Target, a bacterial phosphotyrosine protein phosphatase I domain-containing protein: MKKVLFVCTQNRLRSPTAENVFSSYSGIRVKSAGLNAHAKVHLTSDLIGWSDIIFAMEKSQLEKIKKKYSEKLKGKKVICHNIPDEYDFMQPQLIEILKEKVPRHLKSLKRKSRSLFRNGF

Starting binder, a 65-residue minibinder: MEALFRRILRRVRTASEDEFRRLAFLFYEGFEEAGLSSRAEKERIYEQVRELNEAHREYMRAQAQ

Computed backbone of the complex, before any changes:
Amino acid sequence: MKKVLFVCTQNRLRSPTAENVFSSYSGIRVKSAGLNAHAKVHLTSDLIGWSDIIFAMEKSQLEKIKKKYSEKLKGKKVICHNIPDEYDFMQPQLIEILKEKVPRHLKSLKRKSRSLFRNGF
Amino acid sequence: MEALFRRILRRVRTASEDEFRRLAFLFYEGFEEAGLSSRAEKERIYEQVRELNEAHREYMRAQAQ
Repeated sequence: MKKVLFVCTQNRLRSPTAENVFSSYSGIRVKSAGLNAHAKVHLTSDLIGWSDIIFAMEKSQLEKIKKKYSEKLKGKKVICHNIPDEYDFMQPQLIEILKEKVPRHLKSLKRKSRSLFRNGF
Repeated sequence: MEALFRRILRRVRTASEDEFRRLAFLFYEGFEEAGLSSRAEKERIYEQVRELNEAHREYMRAQAQ
């Protein structure tokens, strides 16, 4: 089971969109976080340690992660999507970009059955 | 999708951020399950997502006052 961490600045728009979209897939577990001190879920060394692969949205975020967590990143894949801060939460255009870029780095990705999740809400 | 949209829109207008995330995801799942393929159908969904976000932002701005 691959553990995937999506990182942006505030954890309000881009990274939680990615978390939602890819929570519907089997074979991976997903979490998201933000680099800013006031992010909804702030990035921690525990989240870095939990992950197998980390997706940053911008190169500046990737650089900050590498600077702060260099030792914890040994043996982990760290990818930058180059997705600018121009999208709203769950915006379909952002979802399309994520569905194109993220699976290139993951193997054997299949969607889960969704019927139980829909009935629960 | 229109009935689902109206129900979700009403709820996001008073939702916490956590509830908004769940509602937006529910709407996304409904869209995916419907299997819409026409450009016009997809464009309507794009507009509906924009409206959900705007309605929730309006609520959040009111709470900050």

The binder meets the target through its second and third helices. On the target, the site has a largely nonpolar stretch (Phe89, Met90, Pro92 and Ile95, along with Val21), bordered by charged residues such as Lys40, Asp88, Lys99 and Arg111. Phe121 ends the target's chain.

All structures and effects here are computed, not measured, and come from comparing predicted interfaces. Each mutant is made from the best design so far, the template, and judged against it. Replaced residues always belong to the binder.

The first mutant is Tyr46Ala, in helix 3. The tyrosine lies against target Pro92 and Gln93 and hydrogen-bonds to Glu96. The binder is predicted to be far tighter, and this mutant becomes the template. Alanine keeps only the Pro92 contact, while the backbone of binder Arg21 gains a hydrogen bond to target Asn20. Perhaps the bulky ring kept the helices from settling, at a cost its hydrogen bond could not repay.

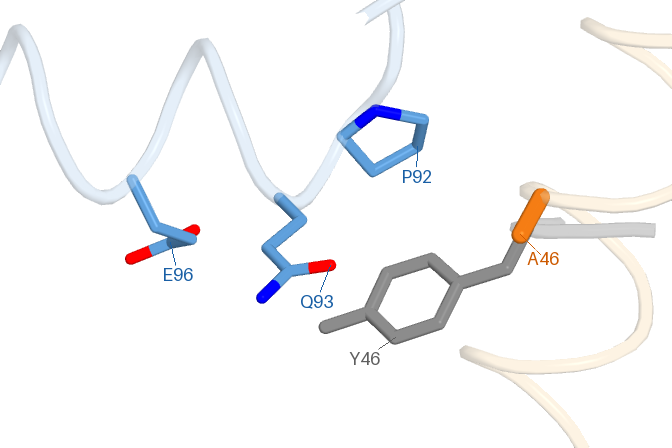
Tyr46Ala beside target Pro92, Gln93 and Glu96, with the old side chain gray, the new one orange and target residues blue. Each close-up shows one of several predicted models, with close polar atoms joined by dashes; a bond that most other predictions lack is treated as absent in the text.

Next come Leu4Met, Arg22Glu, Leu23Met and Tyr28Phe. Leu4 has no steady contact, Arg22 grazes target Phe121, and Leu23 rests on it. Tyr28 lies against target Val21, Met90 and Ile95 and hydrogen-bonds to Lys99. Bearing these replacements, the binder is expected to bind far less strongly, and the template stays. No reliable pose emerges. Phenylalanine lacks the hydroxyl that reached Lys99, but any of the four changes could be responsible.

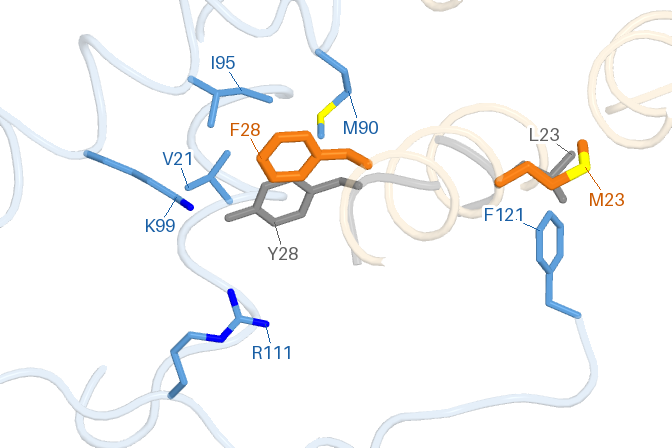
Tyr28Phe and Leu23Met with target Val21, Met90, Ile95, Lys99 and Phe121.

Leu23Thr and Phe31Leu alter the leucine against target Phe121 and a ring that brushes target Pro92 and Ile95. Modeling suggests a large loss of affinity, so both are dropped. Neither new residue holds a contact, and binder Tyr28 loses target Val21. Smaller side chains may loosen the seating of helix 2, though the two effects cannot be separated.

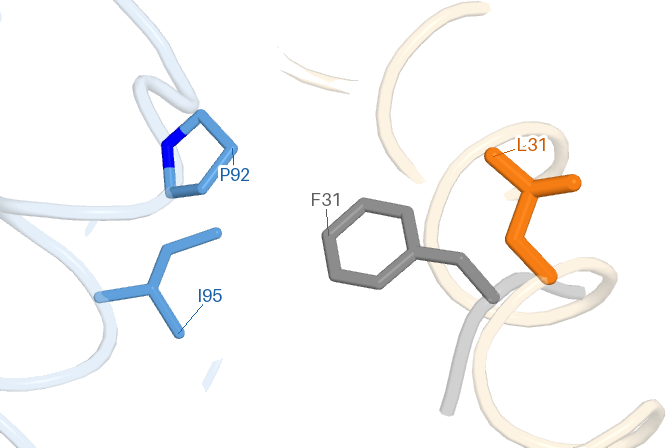
Phe31Leu with target Pro92 and Ile95.

The next mutant combines Glu17Tyr, Glu32Ser, Ile45Met and Asn53Asp. The glutamates form salt bridges with target Arg12 and Lys99, respectively, and Ile45 skims target Pro92. Asn53 touches target Asp88 and hydrogen-bonds to the backbone of Phe89. These replacements make the binder far worse in prediction, and none is kept. The model cannot place it with confidence. Plausible causes include removing two acids that pair with positive charges, and setting an aspartate, which cannot donate the amide's hydrogen bond, next to target Asp88.

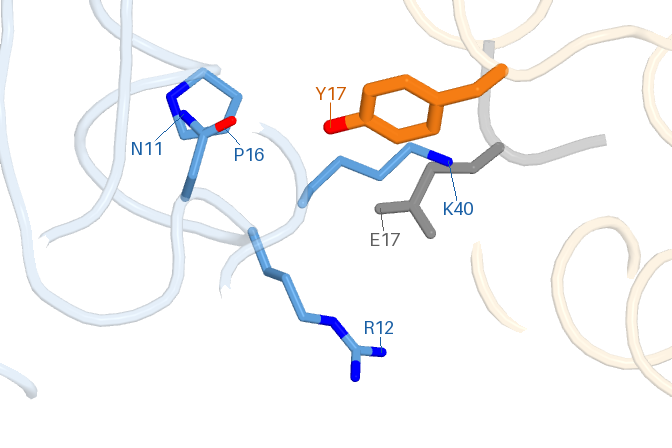
Glu17Tyr with target Asn11, Arg12, Pro16 and Lys40.

Leu26Ile changes a residue lying against target Phe121, and the accompanying Arg44Glu changes one with no lasting contact. For this mutant the computed affinity improves, and it becomes the template. Ile26 still meets Phe121, Glu44 stays clear of the target, and binder Glu29 gains a salt bridge to target Arg118. Either a better fit or a more negative binder near these basic residues could account for the gain.

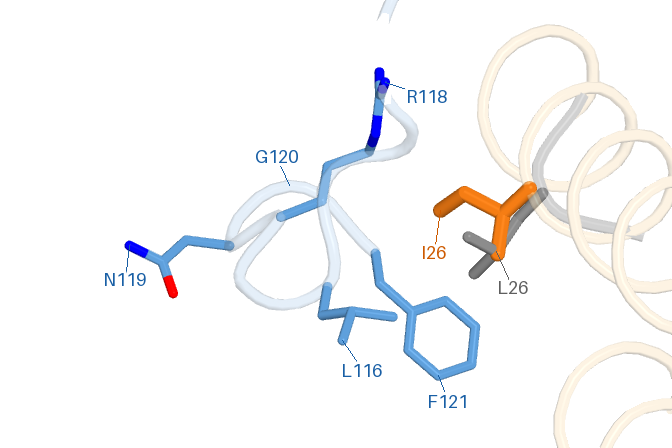
Leu26Ile with the target's tail, Leu116 and Arg118 through Phe121.

Ala24Met lengthens a helix 2 side chain that touches target Phe89. The binder is predicted to be tighter, and the replacement is carried forward. Methionine reaches both Phe89 and Met90 of the target, although binder Val49 loses its contact with Met90. The flexible, nonpolar chain probably fills space that alanine left empty.

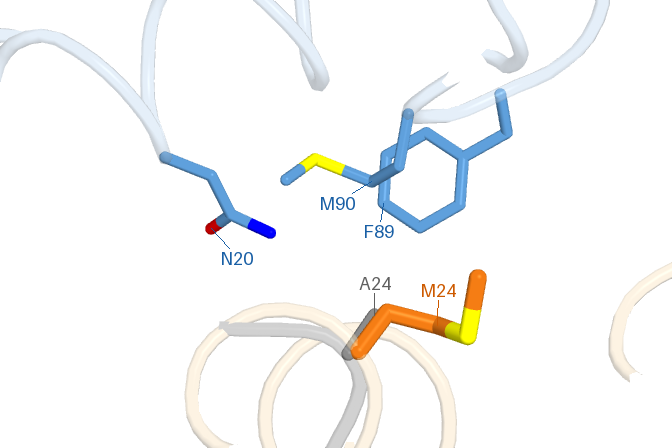
Ala24Met with target Asn20, Phe89 and Met90.

Glu17Gln, Phe25Tyr, Glu29Lys and Glu32Leu arrive together. In this template Glu17 touches target Lys40, Phe25 lies against Asn20, Glu29 brushes Ser24 and Arg111, and Glu32 pairs with Lys99. With these replacements the binder is expected to bind less strongly, and the template is unchanged. The pose shifts. Tyr25 adds target Ser23, but the Lys99 salt bridge disappears, and target Phe121 trades binder Leu23 and Ile26 for Phe31 and Ile45. Removing three acids and adding a lysine probably suits this basic surface poorly.

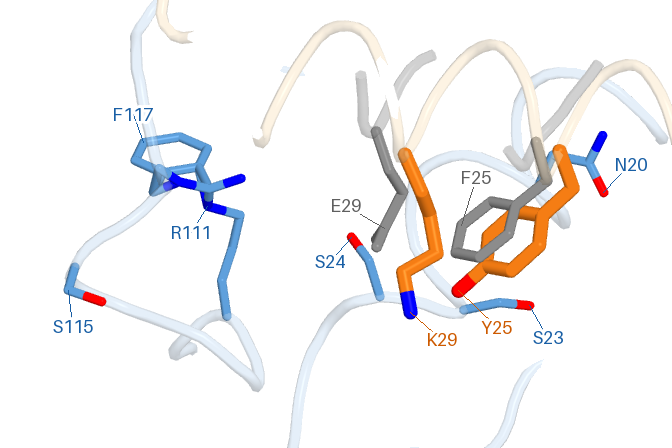
Phe25Tyr and Glu29Lys with target Asn20, Ser23, Ser24 and Arg111.

Met24Ala and Ile26Leu restore starting residues at the contacts with target Phe89, Met90 and Phe121. They come with Glu43Arg, which is away from the target, and Asn53His, at the contact with target Asp88 and the Phe89 backbone. Modeling suggests that the binder loses much of its affinity, and the mutant is set aside. It has no dependable pose. Earlier templates docked with Ala24 and Leu26, so suspicion falls on the other two changes, especially as Asn53 was also replaced in an earlier mutant that failed to dock.

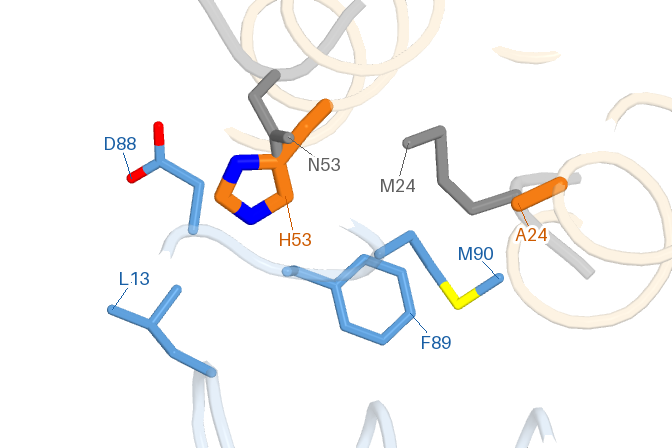
Asn53His and Met24Ala with target Asp88, Phe89 and Met90.

Glu29Leu removes a charge that only skims target Ser24 and Arg111. It makes no appreciable difference to predicted binding, and the template stays. Leu29 and binder Phe25 pick up target Phe117, while binder Tyr28 loses its hold on target Lys99. Gain and loss may cancel.

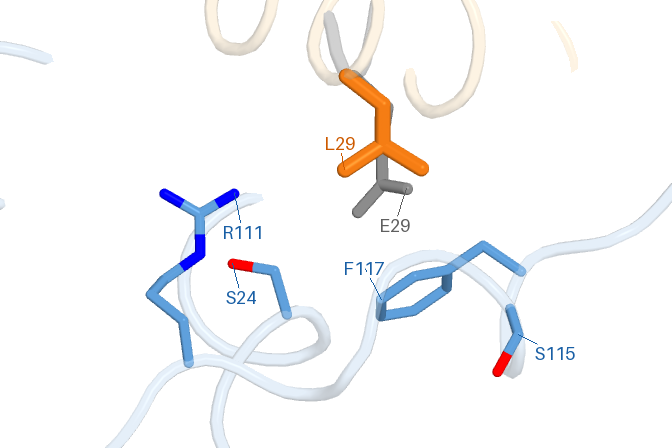
Glu29Leu with target Ser24, Arg111 and Phe117.

Thr14Gly alters a helix 1 residue away from the target, and its partner Phe25Leu removes the ring against target Asn20. The computed affinity holds steady, and the pair is not adopted. Leu25 lightly touches Asn20 and its neighbors. Elsewhere contacts are traded, with target Lys40 switching its salt bridge from binder Asp18 to Glu17. An aromatic ring seems unnecessary at position 25.

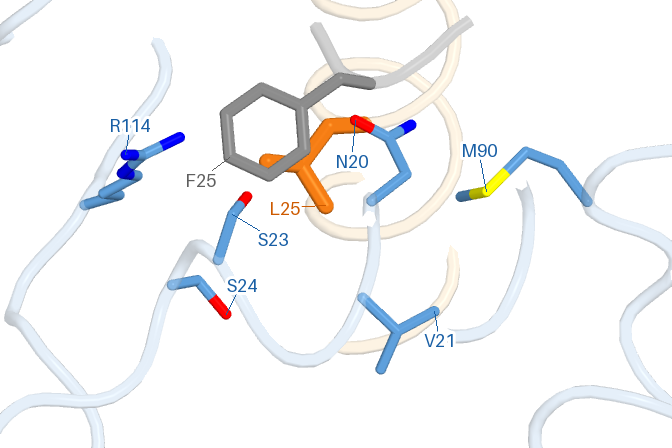
Phe25Leu with target Asn20, Val21, Ser23, Ser24 and Met90.

Phe25Leu and Glu29Leu now appear with Phe31Gly and Ile45Tyr. Phe25 and Glu29 sit as before, while Phe31 grazes target Ile95 and Ile45 grazes target Pro92. The binder is predicted to be tighter, and this mutant becomes the template. The leucines make much the same contacts as their predecessors, Gly31 makes none, and Tyr45 lies firmly against Pro92. Aromatic rings stack well on proline, and glycine may leave room for this one. The leucines brought no gain earlier, which points toward positions 31 and 45, but no mutant isolates either.

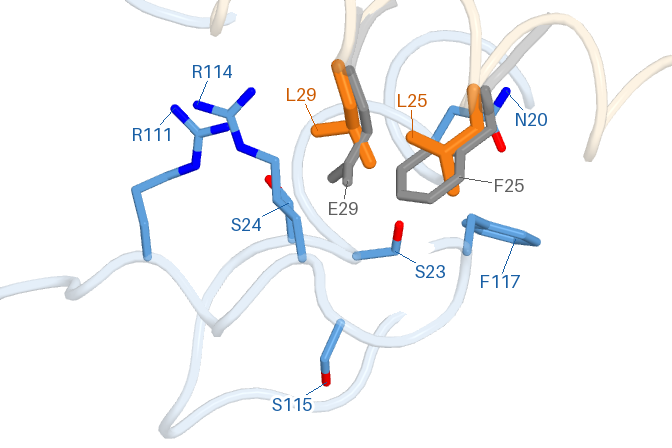
Glu29Leu and Phe25Leu with target Asn20, Ser24, Arg111 and Phe117.

Leu29Asp puts an acid where leucine brushes target Ser24 and Arg111. Bearing it, the binder is expected to bind with unchanged strength, so leucine stays. Asp29 forms salt bridges with target Arg111 and Arg118. Exposed ion pairs often gain little, because both partners must give up water.

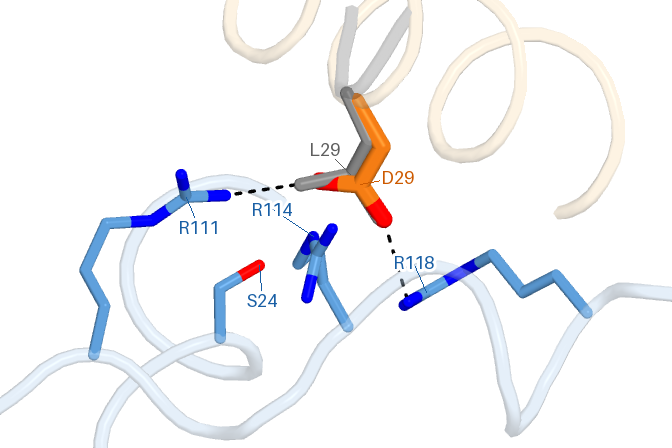
Leu29Asp with target Ser24, Arg111, Arg114 and Arg118.

Leu23Lys changes a residue now only grazing target Phe121, and Tyr28Trp enlarges the ring that meets target Val21, Met90, Ile95 and Lys99. Modeling suggests that the binder retains its affinity, and the template is kept. Lys23 has no steady contact. Trp28 preserves the three nonpolar contacts without the Lys99 hydrogen bond, suggesting that packing matters more here than that bond.

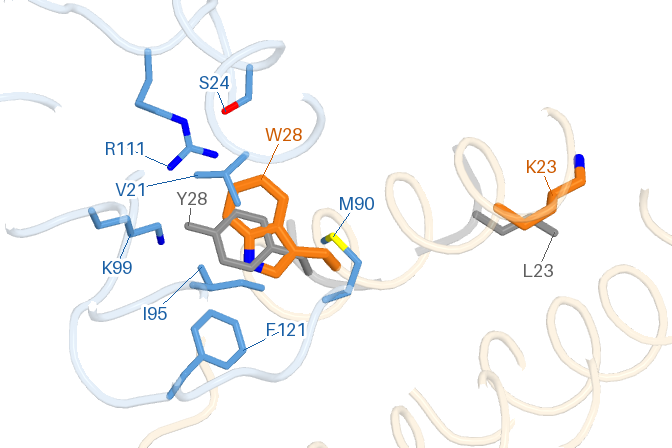
Tyr28Trp and Leu23Lys with target Val21, Met90, Ile95, Lys99 and Phe121.

Ile26Tyr places a ring where isoleucine touches target Phe121. It leaves predicted binding about the same and is not carried forward. Tyrosine adds target Phe117, but binder Glu33 loses its salt bridge to target Arg114, perhaps offsetting the gain.

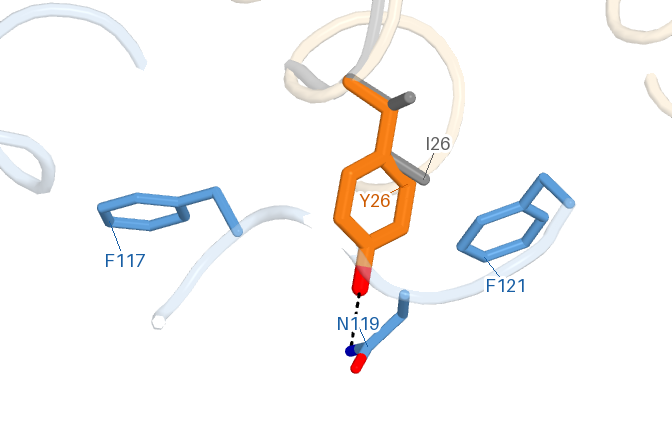
Ile26Tyr with target Phe117, Asn119 and Phe121.

Glu17Val replaces a side chain resting against target Lys40. For this mutant the computed affinity is essentially level, and the template stays. Valine keeps the contact, which apparently needs no charge.

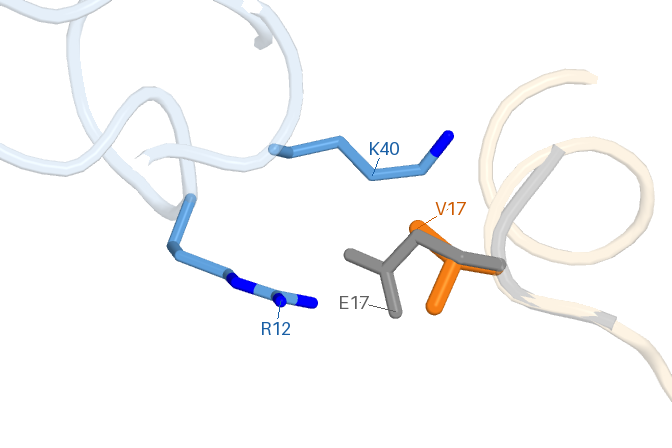
Glu17Val with target Arg12 and Lys40.

Asp18Gln neutralizes the acid that pairs with target Lys40. The binder is predicted to be on par with the template, which again stays. Glutamine makes no steady contact, so this salt bridge seems to contribute little.

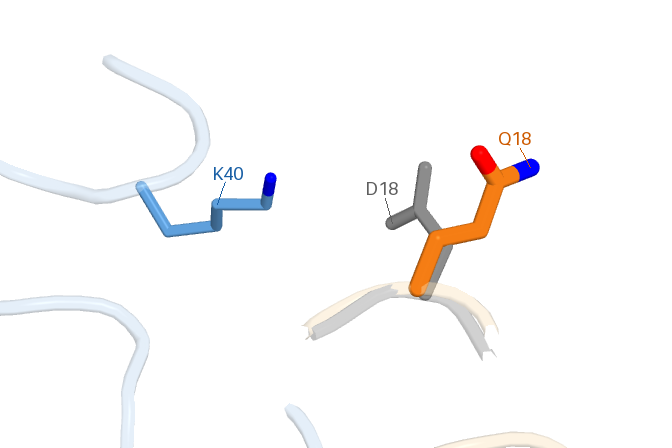
Asp18Gln with target Lys40.

The best design overall carries Ala24Met, Phe25Leu, Leu26Ile, Glu29Leu, Phe31Gly, Arg44Glu, Ile45Tyr and Tyr46Ala. Its interface is modeled confidently, and it is predicted to bind far better than the starting binder.

Its sequence: MEALFRRILRRVRTASEDEFRRLMLIFYLGGEEAGLSSRAEKEEYAEQVRELNEAHREYMRAQAQ

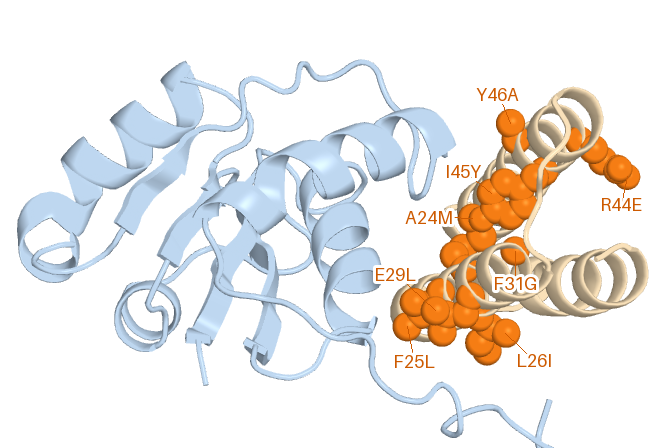
The whole final complex, with the target pale blue, the binder pale orange and side chains that differ from the start as orange spheres.

For this target, the predictions favor close nonpolar packing at the center of the site. That means methionine at binder position 24 against target Phe89 and Met90, and a large aromatic at 28 over target Val21, Met90 and Ile95. Beside target Pro92, they favor alanine over tyrosine at 46, and tyrosine at 45, though the latter was tested only in a group that included Gly31. A hydrophobic residue at 26 covers target Phe121, joined in the best design by helix 1.

Binder Phe20, Arg21 and Arg57 keep their contacts with target Phe89, Asn11 and Asp88, respectively, but were never varied. Binder Glu32, paired with target Lys99, and Asn53, bonded to the target's Phe89 backbone, are prudent to keep, since every mutant replacing either fared worse, always alongside other changes. Binder positions 17, 18, 25 and 29 are more tolerant, and salt bridges at 18 or 29 bring little predicted benefit. The changes to avoid are bulk at 46, disturbance of Asn53, and stripping several acids at once from the face that meets the target's lysines and arginines.